# A nanobody against the strand face of HslJ

A methionine, long, flexible and nonpolar, sits among the glycines and small polar residues on one face of the heat shock protein HslJ from Brucellaceae. This face, formed by strands and their adjoining loops, is the site for a 117-residue nanobody. Every structure and outcome described here is a computational prediction, and none comes from an experiment.

Target sequence, possibly a single domain of the protein: MPFNFTKLIQPAALSAGLLLASFGATQAAETGIYGNWVAERIQGQKVSAKVQSTLDIAKDGNITGNAGCNQYMGGMEIKGETIKVQPAGSTRMACPPAQMQQDSKFHAALGTVTSWKISKGKLILTDAKKREVLRLKRV

Starting nanobody: EVQLVESGGGLVQTGGSLRLSCTASGSDSGFSNQGWYRQVPGTQYELVAGIDEGGSTLYEDSVKGRFTISRDNAKNTLYLQMNSLKPEDTGMYYCAGYSPARRRWSWGQGTQVTVSS

Predicted starting complex, target first:
Amino acid sequence: MPFNFTKLIQPAALSAGLLLASFGATQAAETGIYGNWVAERIQGQKVSAKVQSTLDIAKDGNITGNAGCNQYMGGMEIKGETIKVQPAGSTRMACPPAQMQQDSKFHAALGTVTSWKISKGKLILTDAKKREVLRLKRV
Amino acid sequence: EVQLVESGGGLVQTGGSLRLSCTASGSDSGFSNQGWYRQVPGTQYELVAGIDEGGSTLYEDSVKGRFTISRDNAKNTLYLQMNSLKPEDTGMYYCAGYSPARRRWSWGQGTQVTVSS
Repeated sequence: MPFNFTKLIQPAALSAGLLLASFGATQAAETGIYGNWVAERIQGQKVSAKVQSTLDIAKDGNITGNAGCNQYMGGMEIKGETIKVQPAGSTRMACPPAQMQQDSKFHAALGTVTSWKISKGKLILTDAKKREVLRLKRV
Repeated sequence: EVQLVESGGGLVQTGGSLRLSCTASGSDSGFSNQGWYRQVPGTQYELVAGIDEGGSTLYEDSVKGRFTISRDNAKNTLYLQMNSLKPEDTGMYYCAGYSPARRRWSWGQGTQVTVSS
């Protein structure tokens, strides 16, 4: 039974022959997109200093985090710079309005992600029109 | 293909307990992240409790302190111990797990939990 939050669970086994052009100086102990991230911007807006939205991306494609209020789980199919996000759901506790709003914006942004890049040490997640929808710093 | 089968649901009185089990079967490797979800008909799925590959857990606020997720990797079984049940815990409970080999979440067919007043 699929989730109702975001996109359907369609794998795309595209071998987009992406050149992982990050030769030489890799970030310490990671492979680019994988690791623990905290959002700095959501849909172009700075996050509140009092509300954290996190994204933990495992090498197997599993993702977890707190979107602002609620903990969530999901998956990412990562092929080169292309991403398909596979939602799985989140807890549904009530929080103050600012936390609920950021939580909702984070999920909406995450659901539109189709690609990624690293720019000046930040993870930039982009939508199908190459617009930045999430900007995250490594933890 | 992997199959997840839930069991342990049923009718219970307010204040009672149930233990849900979810057994994975089939020719597949294990799951990295696993969780229990519930749905009241006509609503969205709610993550009730989750457990990651390292054993760290998370819980929906309304069940914290009453529900406990655990797993036995040797038996490929995920558990949800539900104590101090309330009528609002009524719903269809599903286990789910992320399969790294298949790059997708797998879901069970669900087990009904009904908590009477």

Residues are numbered sequentially along each chain, with no antibody numbering scheme. The methionine is the target's Met73, and in the starting model the binder's Asn33, Leu47 and Trp105 rest against it. At one side of the site, CDR1 and CDR3 meet the target's Asp60 and Asn62. At the other, the binder's framework meets the target loop from Ser90 to Met93.

Each round makes one or two swaps in the current lead, the best design so far, which at first is the starting nanobody.

## CDR1 and the periphery

Round 1 changes Asn33 to His and Arg104 to Tyr, and the modelled interface deteriorates. Asn33, in CDR1, hydrogen bonds to the target's Asn62 and lies against both it and Met73, while Arg104 in CDR3 only grazes the target's Gln86. The variant cannot be placed reliably, so its contacts are unknown. A rigid ring may fit poorly where the asparagine sits, but either swap could be responsible.

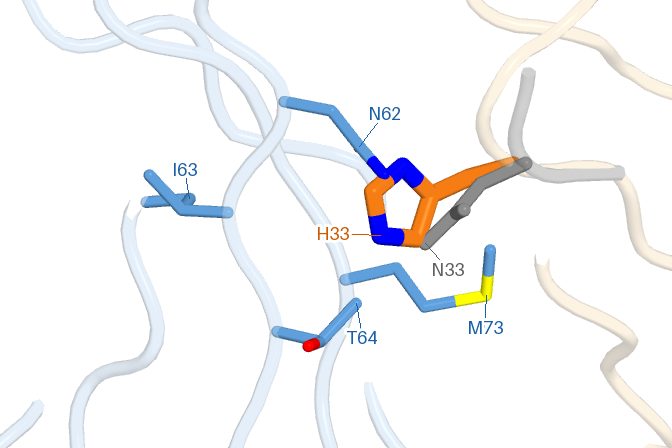
Asn33 to His near the target's Asn62, Thr64 and Met73, with the variant overlaid on the earlier pose, the old side chain in gray, the new one in orange and target residues in blue. The close-ups each come from a single predicted structure, whose polar contacts are dashed; the description keeps to bonds found in a majority of the models.

In round 2, Gln34 to Arg and Tyr59 to Asp together come out behind in the prediction. Gln34 in CDR1 just brushes the target's Met73, and Tyr59 in CDR2 just brushes its Thr91. Again no dependable binding arrangement emerges. Such faint contacts explain little, though two new charges could disturb the nanobody's own packing.

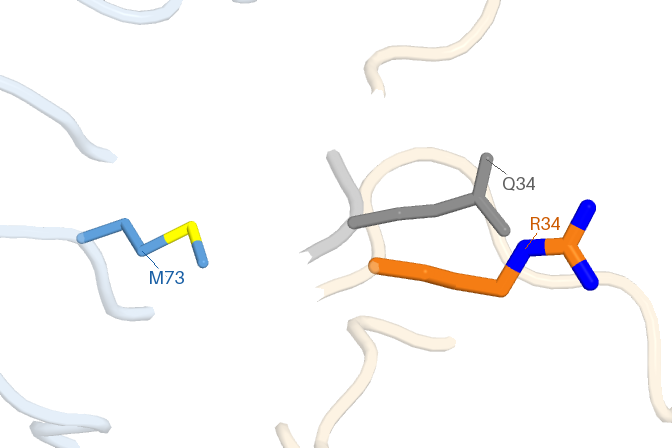
Gln34 to Arg beside the target's Met73.

Round 3 pairs Gln34 to Leu with Pro100 to Asn and is disfavored by the calculation. Pro100, in CDR3, rests against the target's Asp60, and replacing a proline frees the backbone it constrains. Leucine would seem a reasonable neighbor for the target's Met73, but the variant's position is too uncertain to show such a contact or to separate the two effects.

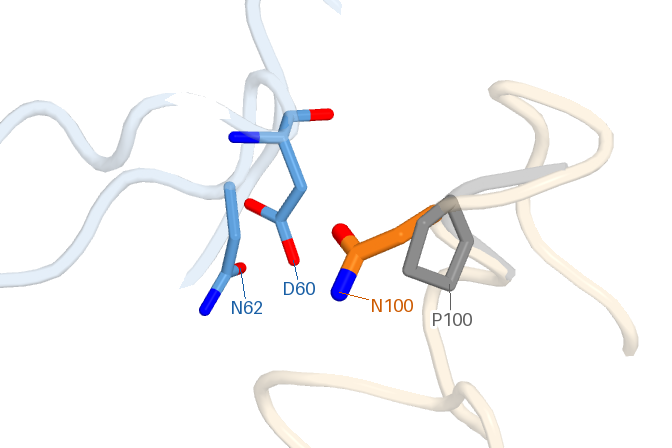
Pro100 to Asn near the target's Asp60 and Asn62, with the variant superimposed on the earlier pose.

## CDR3 beside the target's Asp60

Round 4 makes two CDR3 swaps, Tyr98 to Asp and Pro100 to Tyr, and the result is inferior by the score. Tyr98 covers the target's Asp60, Gly61 and Asn62 and hydrogen bonds to the backbone of Asp60. An aspartate gives up the ring and could bring a negative charge close to another. That is a plausible cost, but the model settles on no trustworthy arrangement, and position 100 changes too.

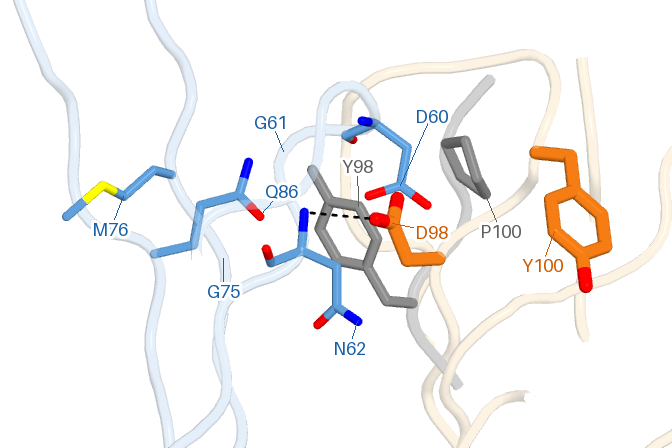
Tyr98 to Asp and Pro100 to Tyr, with the target's Asp60, Gly61, Asn62, Gly75, Met76 and Gln86.

Round 5 tries Pro100 to Ile alone, and the prediction is about level with the current lead. The variant's placement is uncertain, so it is unclear whether isoleucine keeps the contact with the target's Asp60. The tie suggests, tentatively, that proline is not essential here. The starting design stays in place.

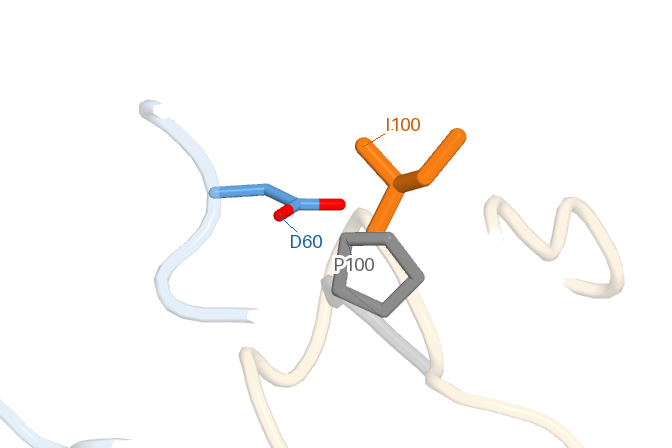
Pro100 to Ile next to the target's Asp60.

## Contacts with the target's Asn62 and Gln71

With Asn33 to Gly in round 6, the modelled interface deteriorates. Glycine has no side chain to bond with the target's Asn62 or lean on Met73, and it also loosens the backbone. The variant has no well-defined position on the target, but this single swap suggests that position 33 needs a side chain to fill the space.

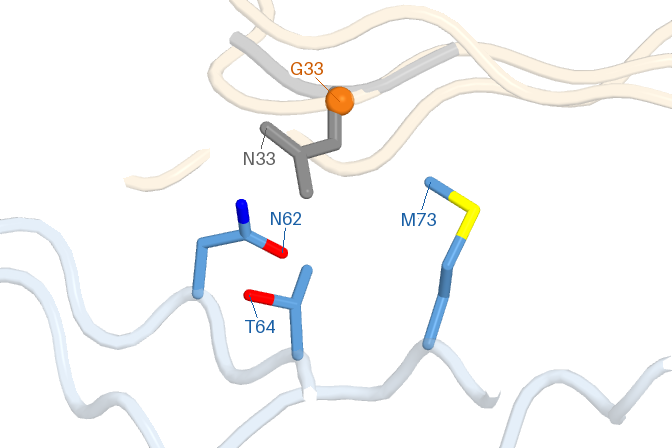
Asn33 to Gly near the target's Asn62, Thr64 and Met73, with the variant laid over the earlier pose.

Round 7 changes Leu58 to Ser, which is expected to reduce affinity. This CDR2 leucine lies against the target's Gln71, whose side chain has a nonpolar stem beneath its amide. A short, polar serine probably covers that surface less well, although the model cannot place the variant with confidence.

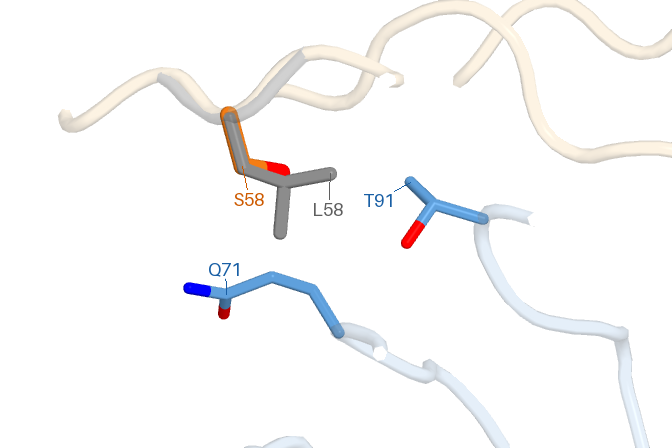
Leu58 to Ser near the target's Gln71 and Thr91, with the variant overlaid on the earlier pose.

Round 8 combines Ser32 to Thr with Tyr98 to Phe, and the calculation shows no real preference. Threonine retains serine's hydroxyl and its hydrogen bond to the target's Asp60. Phenylalanine loses tyrosine's bond to the Asp60 backbone, but covers the same residues and also touches Gly75. Elsewhere, the binder's Asn33 slips off Met73 and its Glu60 loses a bond to the target's Met93 backbone. The ring at position 98 may matter more than its hydroxyl. Neither swap is kept.

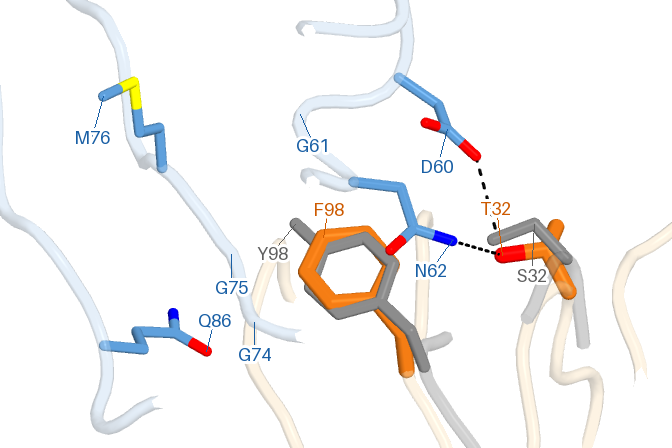
Tyr98 to Phe and Ser32 to Thr, with the target's Asp60, Gly61, Asn62, Gly75 and Gln86 among the residues drawn.

## CDR3 near the target's Glu77 and Gln86

In round 9, Asp52 to Asn and Arg103 to Lys come out far ahead in the prediction. Position 52, in CDR2, has no consistent target contact before or after. Lys103 keeps the hydrogen bond that the arginine's backbone makes to the target's Gln86, and now also lies against Glu77. The binder's Ser32 gains a bond to the target's Asn62, while the same two contacts lost in round 8 drop out.

A lysine suits an acidic neighbor, and removing a negative charge at position 52 may help on a face that carries Asp60 and Glu77. Yet arginine is positive too, and these modest contact changes do not fully explain so large a gain. The credit belongs to the pair, and both swaps enter the current lead.

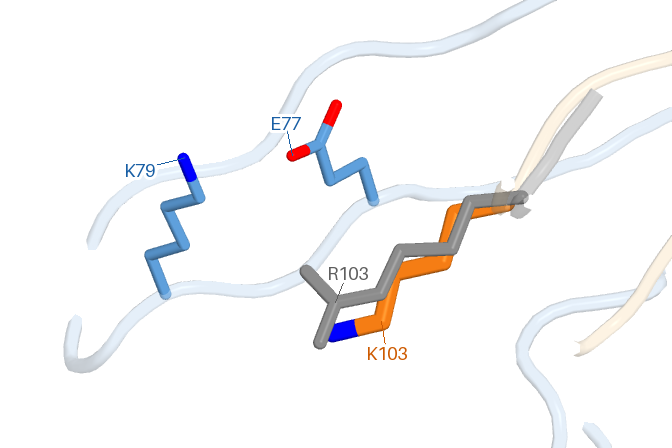
Arg103 to Lys beside the target's Glu77 and Lys79.

Round 10 changes Tyr98 to Trp, and the modelled interface improves. Tryptophan keeps the hydrogen bond to the target's Asp60 backbone, presumably through its ring NH. It no longer packs against Asp60, but still covers Gly61, Asn62 and Gly75 and extends to Met76 and Gln86. The binder's Lys103 also gains a bond to the Asp60 backbone. Glycines leave the target's main chain exposed, and a broad, flat ring is a good match for such a surface, which probably explains the gain. Trp98 is carried forward.

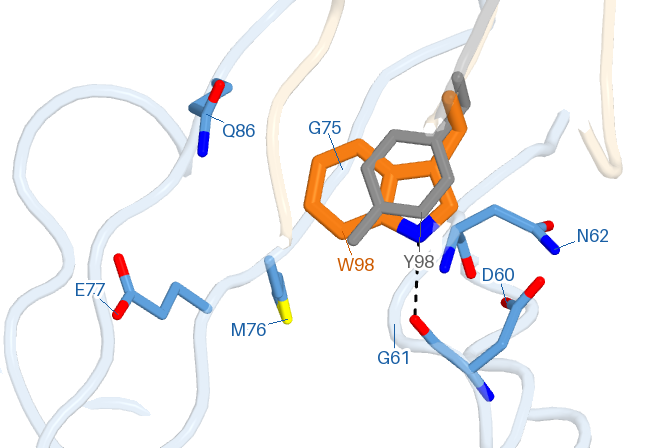
Tyr98 to Trp among the target's Asp60, Gly61, Asn62, Gly75, Met76, Glu77 and Gln86.

## CDR1 and CDR2 around the target's Thr64

Round 11 changes Leu58 to Arg and is strongly disfavored by the calculation. Arginine still lies against the target's Gln71 and reaches Thr64 as well, so the added contact is no guide to the outcome. It forms no salt bridge, and its charge may be partly shielded from water with nothing to compensate. Taken with the serine in round 7, this points to a preference for a nonpolar side chain at position 58.

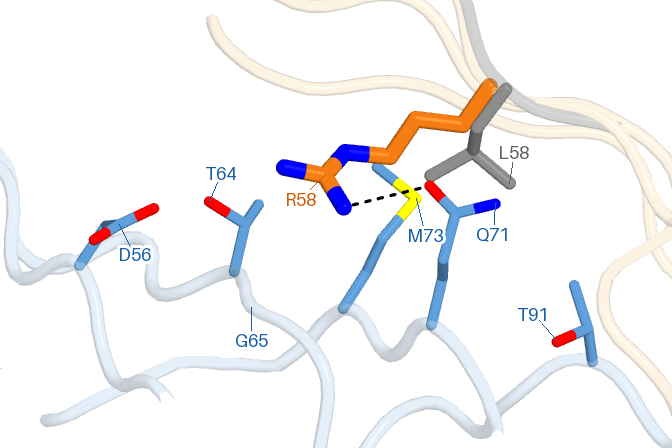
Leu58 to Arg, with the target's Thr64, Gln71 and Met73 among the residues drawn.

Round 12 brings Asn33 to Leu and Gly54 to Lys, a pair that is superior by the score. Leucine gives up the hydrogen bond to the target's Asn62 but packs against Asn62, Thr64 and Met73. It is close to asparagine in size, and its nonpolar tip suits the threonine methyl group and the methionine chain. Position 54, in CDR2, stays clear of any lasting contact, and the binder's Glu60 loses a bond to the target's Arg92 backbone. The contacts make leucine the likelier contributor, though this round cannot establish that. Both swaps join the current lead.

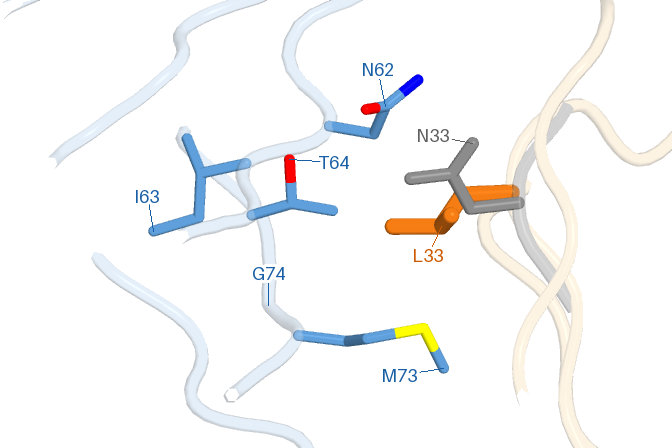
Asn33 to Leu beside the target's Asn62, Thr64 and Met73.

Glu53 to Tyr, in round 13, leaves the prediction essentially unchanged. The CDR2 glutamate sits near the like charge of the target's Asp60. Tyrosine removes that pairing but finds no regular contact of its own, and the binder's Glu60 regains its bond to the Arg92 backbone. The repulsion may be weak, perhaps because water screens it. Glu53 stays.

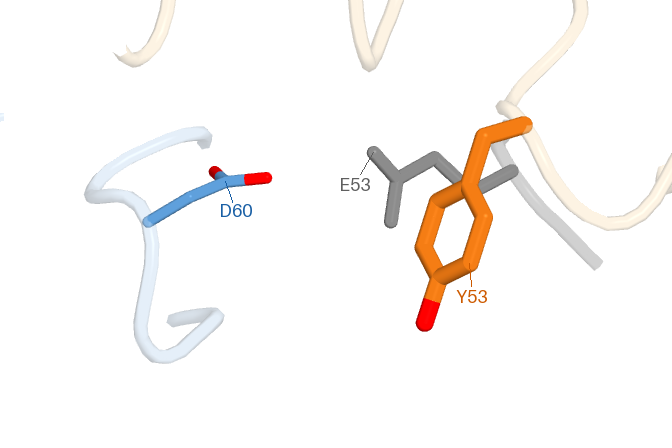
Glu53 to Tyr near the target's Asp60.

Round 14 returns Lys54 to Gly and changes Arg104 to Asn, and the variant is on a par with the current lead by the score. Neither residue at position 54 holds on to the target, and both at position 104 merely skim its Gln86. The binder's Trp105 loses a bond to the target's Gly74 backbone. Unless the swaps offset each other, Lys54 adds little, which supports Leu33 as the source of the gain in round 12. The current lead is retained.

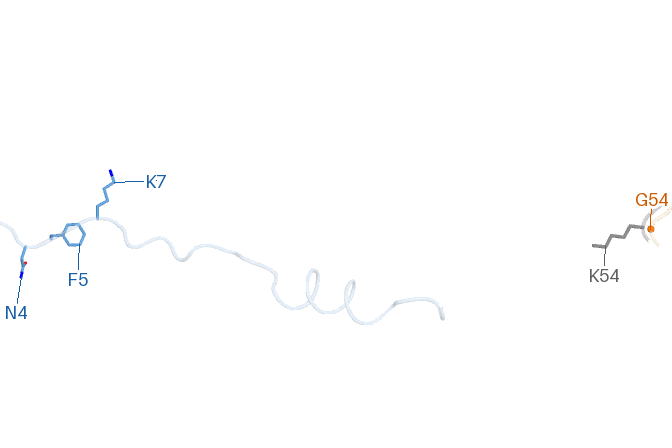
Lys54 to Gly, with the target's Asn4, Phe5 and Lys7.

## The target's Met73 and Asp60

Round 15 makes Leu33 to Asp and Lys103 to Val, and the modelled interface deteriorates sharply. Aspartate hydrogen bonds to the target's Asn62 and still touches Met73, but loses Thr64. Valine keeps the contact with Glu77 and the backbone bond to Gln86, but lacks lysine's bond to the Asp60 backbone. Across the interface, the binder's Ser32 loses its bond to Asn62, its Tyr37 leaves Met73 and its Leu47 leaves Tyr72, although its Glu60 recovers the bond to Arg92. Both swaps make the binder more negative against an acidic part of the target, and either could contribute.

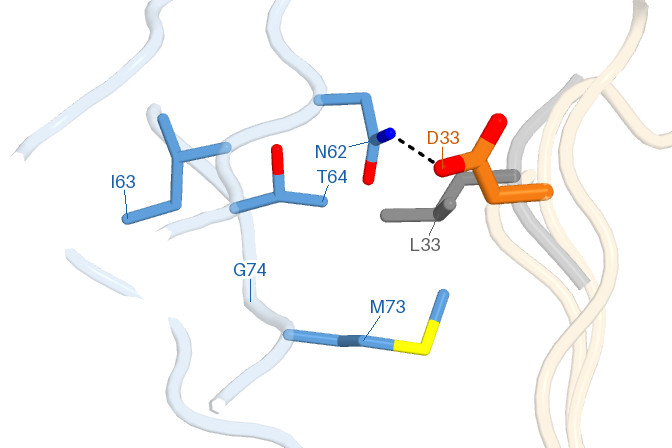
Leu33 to Asp near the target's Asn62, Thr64 and Met73.

In round 16, Leu33 to Asp with Tyr59 to Leu falls far behind in the prediction. Aspartate makes the same contacts as in round 15, and position 59 loses its faint touch on the target's Gln71 and Thr91. The binder's Ser32 again lets go of Asn62, and both its Tyr37 and Leu58 come off Met73. Asp33 is never tested alone, but it is common to two large setbacks. A reasonable inference is that one hydrogen bond cannot repay the cost of pressing a carboxylate against methionine.

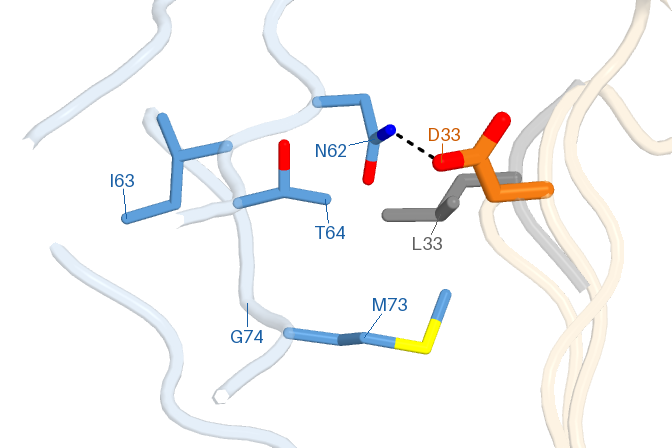
Leu33 to Asp, with the target's Asn62, Ile63, Thr64, Met73 and Gly74.

Round 17 changes Pro100 to Val, with no appreciable effect on predicted affinity. Valine rests on the target's Asp60 as proline does, and the binder's Glu60 regains its bond to the Arg92 backbone. Like the isoleucine in round 5, this suggests that other aliphatic side chains can serve here. Pro100 remains.

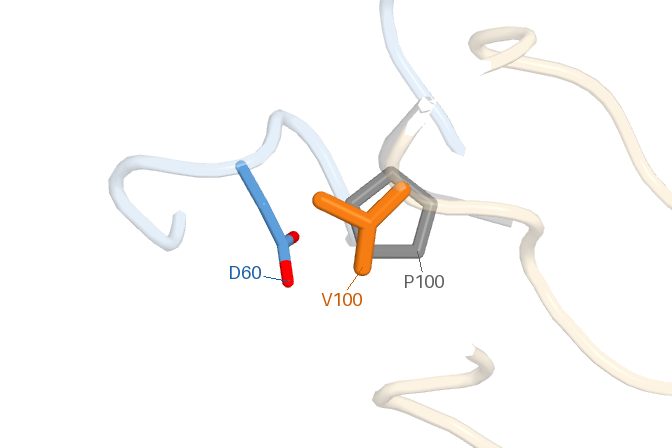
Pro100 to Val against the target's Asp60.

## The resulting interface

The best design is the one from round 12. It carries Asn33 to Leu, Asp52 to Asn, Gly54 to Lys, Tyr98 to Trp and Arg103 to Lys. Its interface is modelled with confidence, and it comes out far ahead of the starting nanobody in the prediction.

Final sequence: EVQLVESGGGLVQTGGSLRLSCTASGSDSGFSLQGWYRQVPGTQYELVAGINEKGSTLYEDSVKGRFTISRDNAKNTLYLQMNSLKPEDTGMYYCAGWSPARKRWSWGQGTQVTVSS

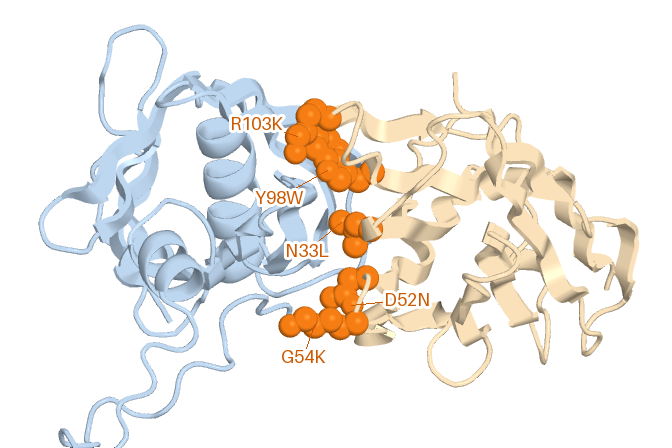
The whole final complex, with the target in pale blue, the binder in pale orange and the side chains that differ from the start as orange spheres.

## What the predictions favor on this target

At the center, the predictions favor a nonpolar enclosure for the target's Met73, supplied by the binder's Leu33, Tyr37, Leu47, Leu58 and Trp105. Of the residues tried, leucine is preferred at both 33 and 58. The framework also reaches the target's Ser90 to Met93 loop, where Leu47 makes a backbone hydrogen bond to Ser90. Positions 37, 47 and 105 are never varied, so their importance rests on modelled contacts alone.

Over the target's Gly61 and Gly75, the predictions favor a broad aromatic ring at position 98, with tryptophan ahead of tyrosine. A small hydroxyl side chain at 32 bonds to the target's Asp60. Lysine at 103 spans the target's Asp60 and Glu77, though its benefit is seen only together with Asn52. Position 100 accepts proline or valine, and the swaps tried at 53, 54 and 104 in the later leads make little difference.

The calculations argue against emptying position 33, shrinking 58 to serine, or placing an unpaired charge at either position. On this face, an extra hydrogen bond or contact appears to be worth less than a well-fitted nonpolar side chain.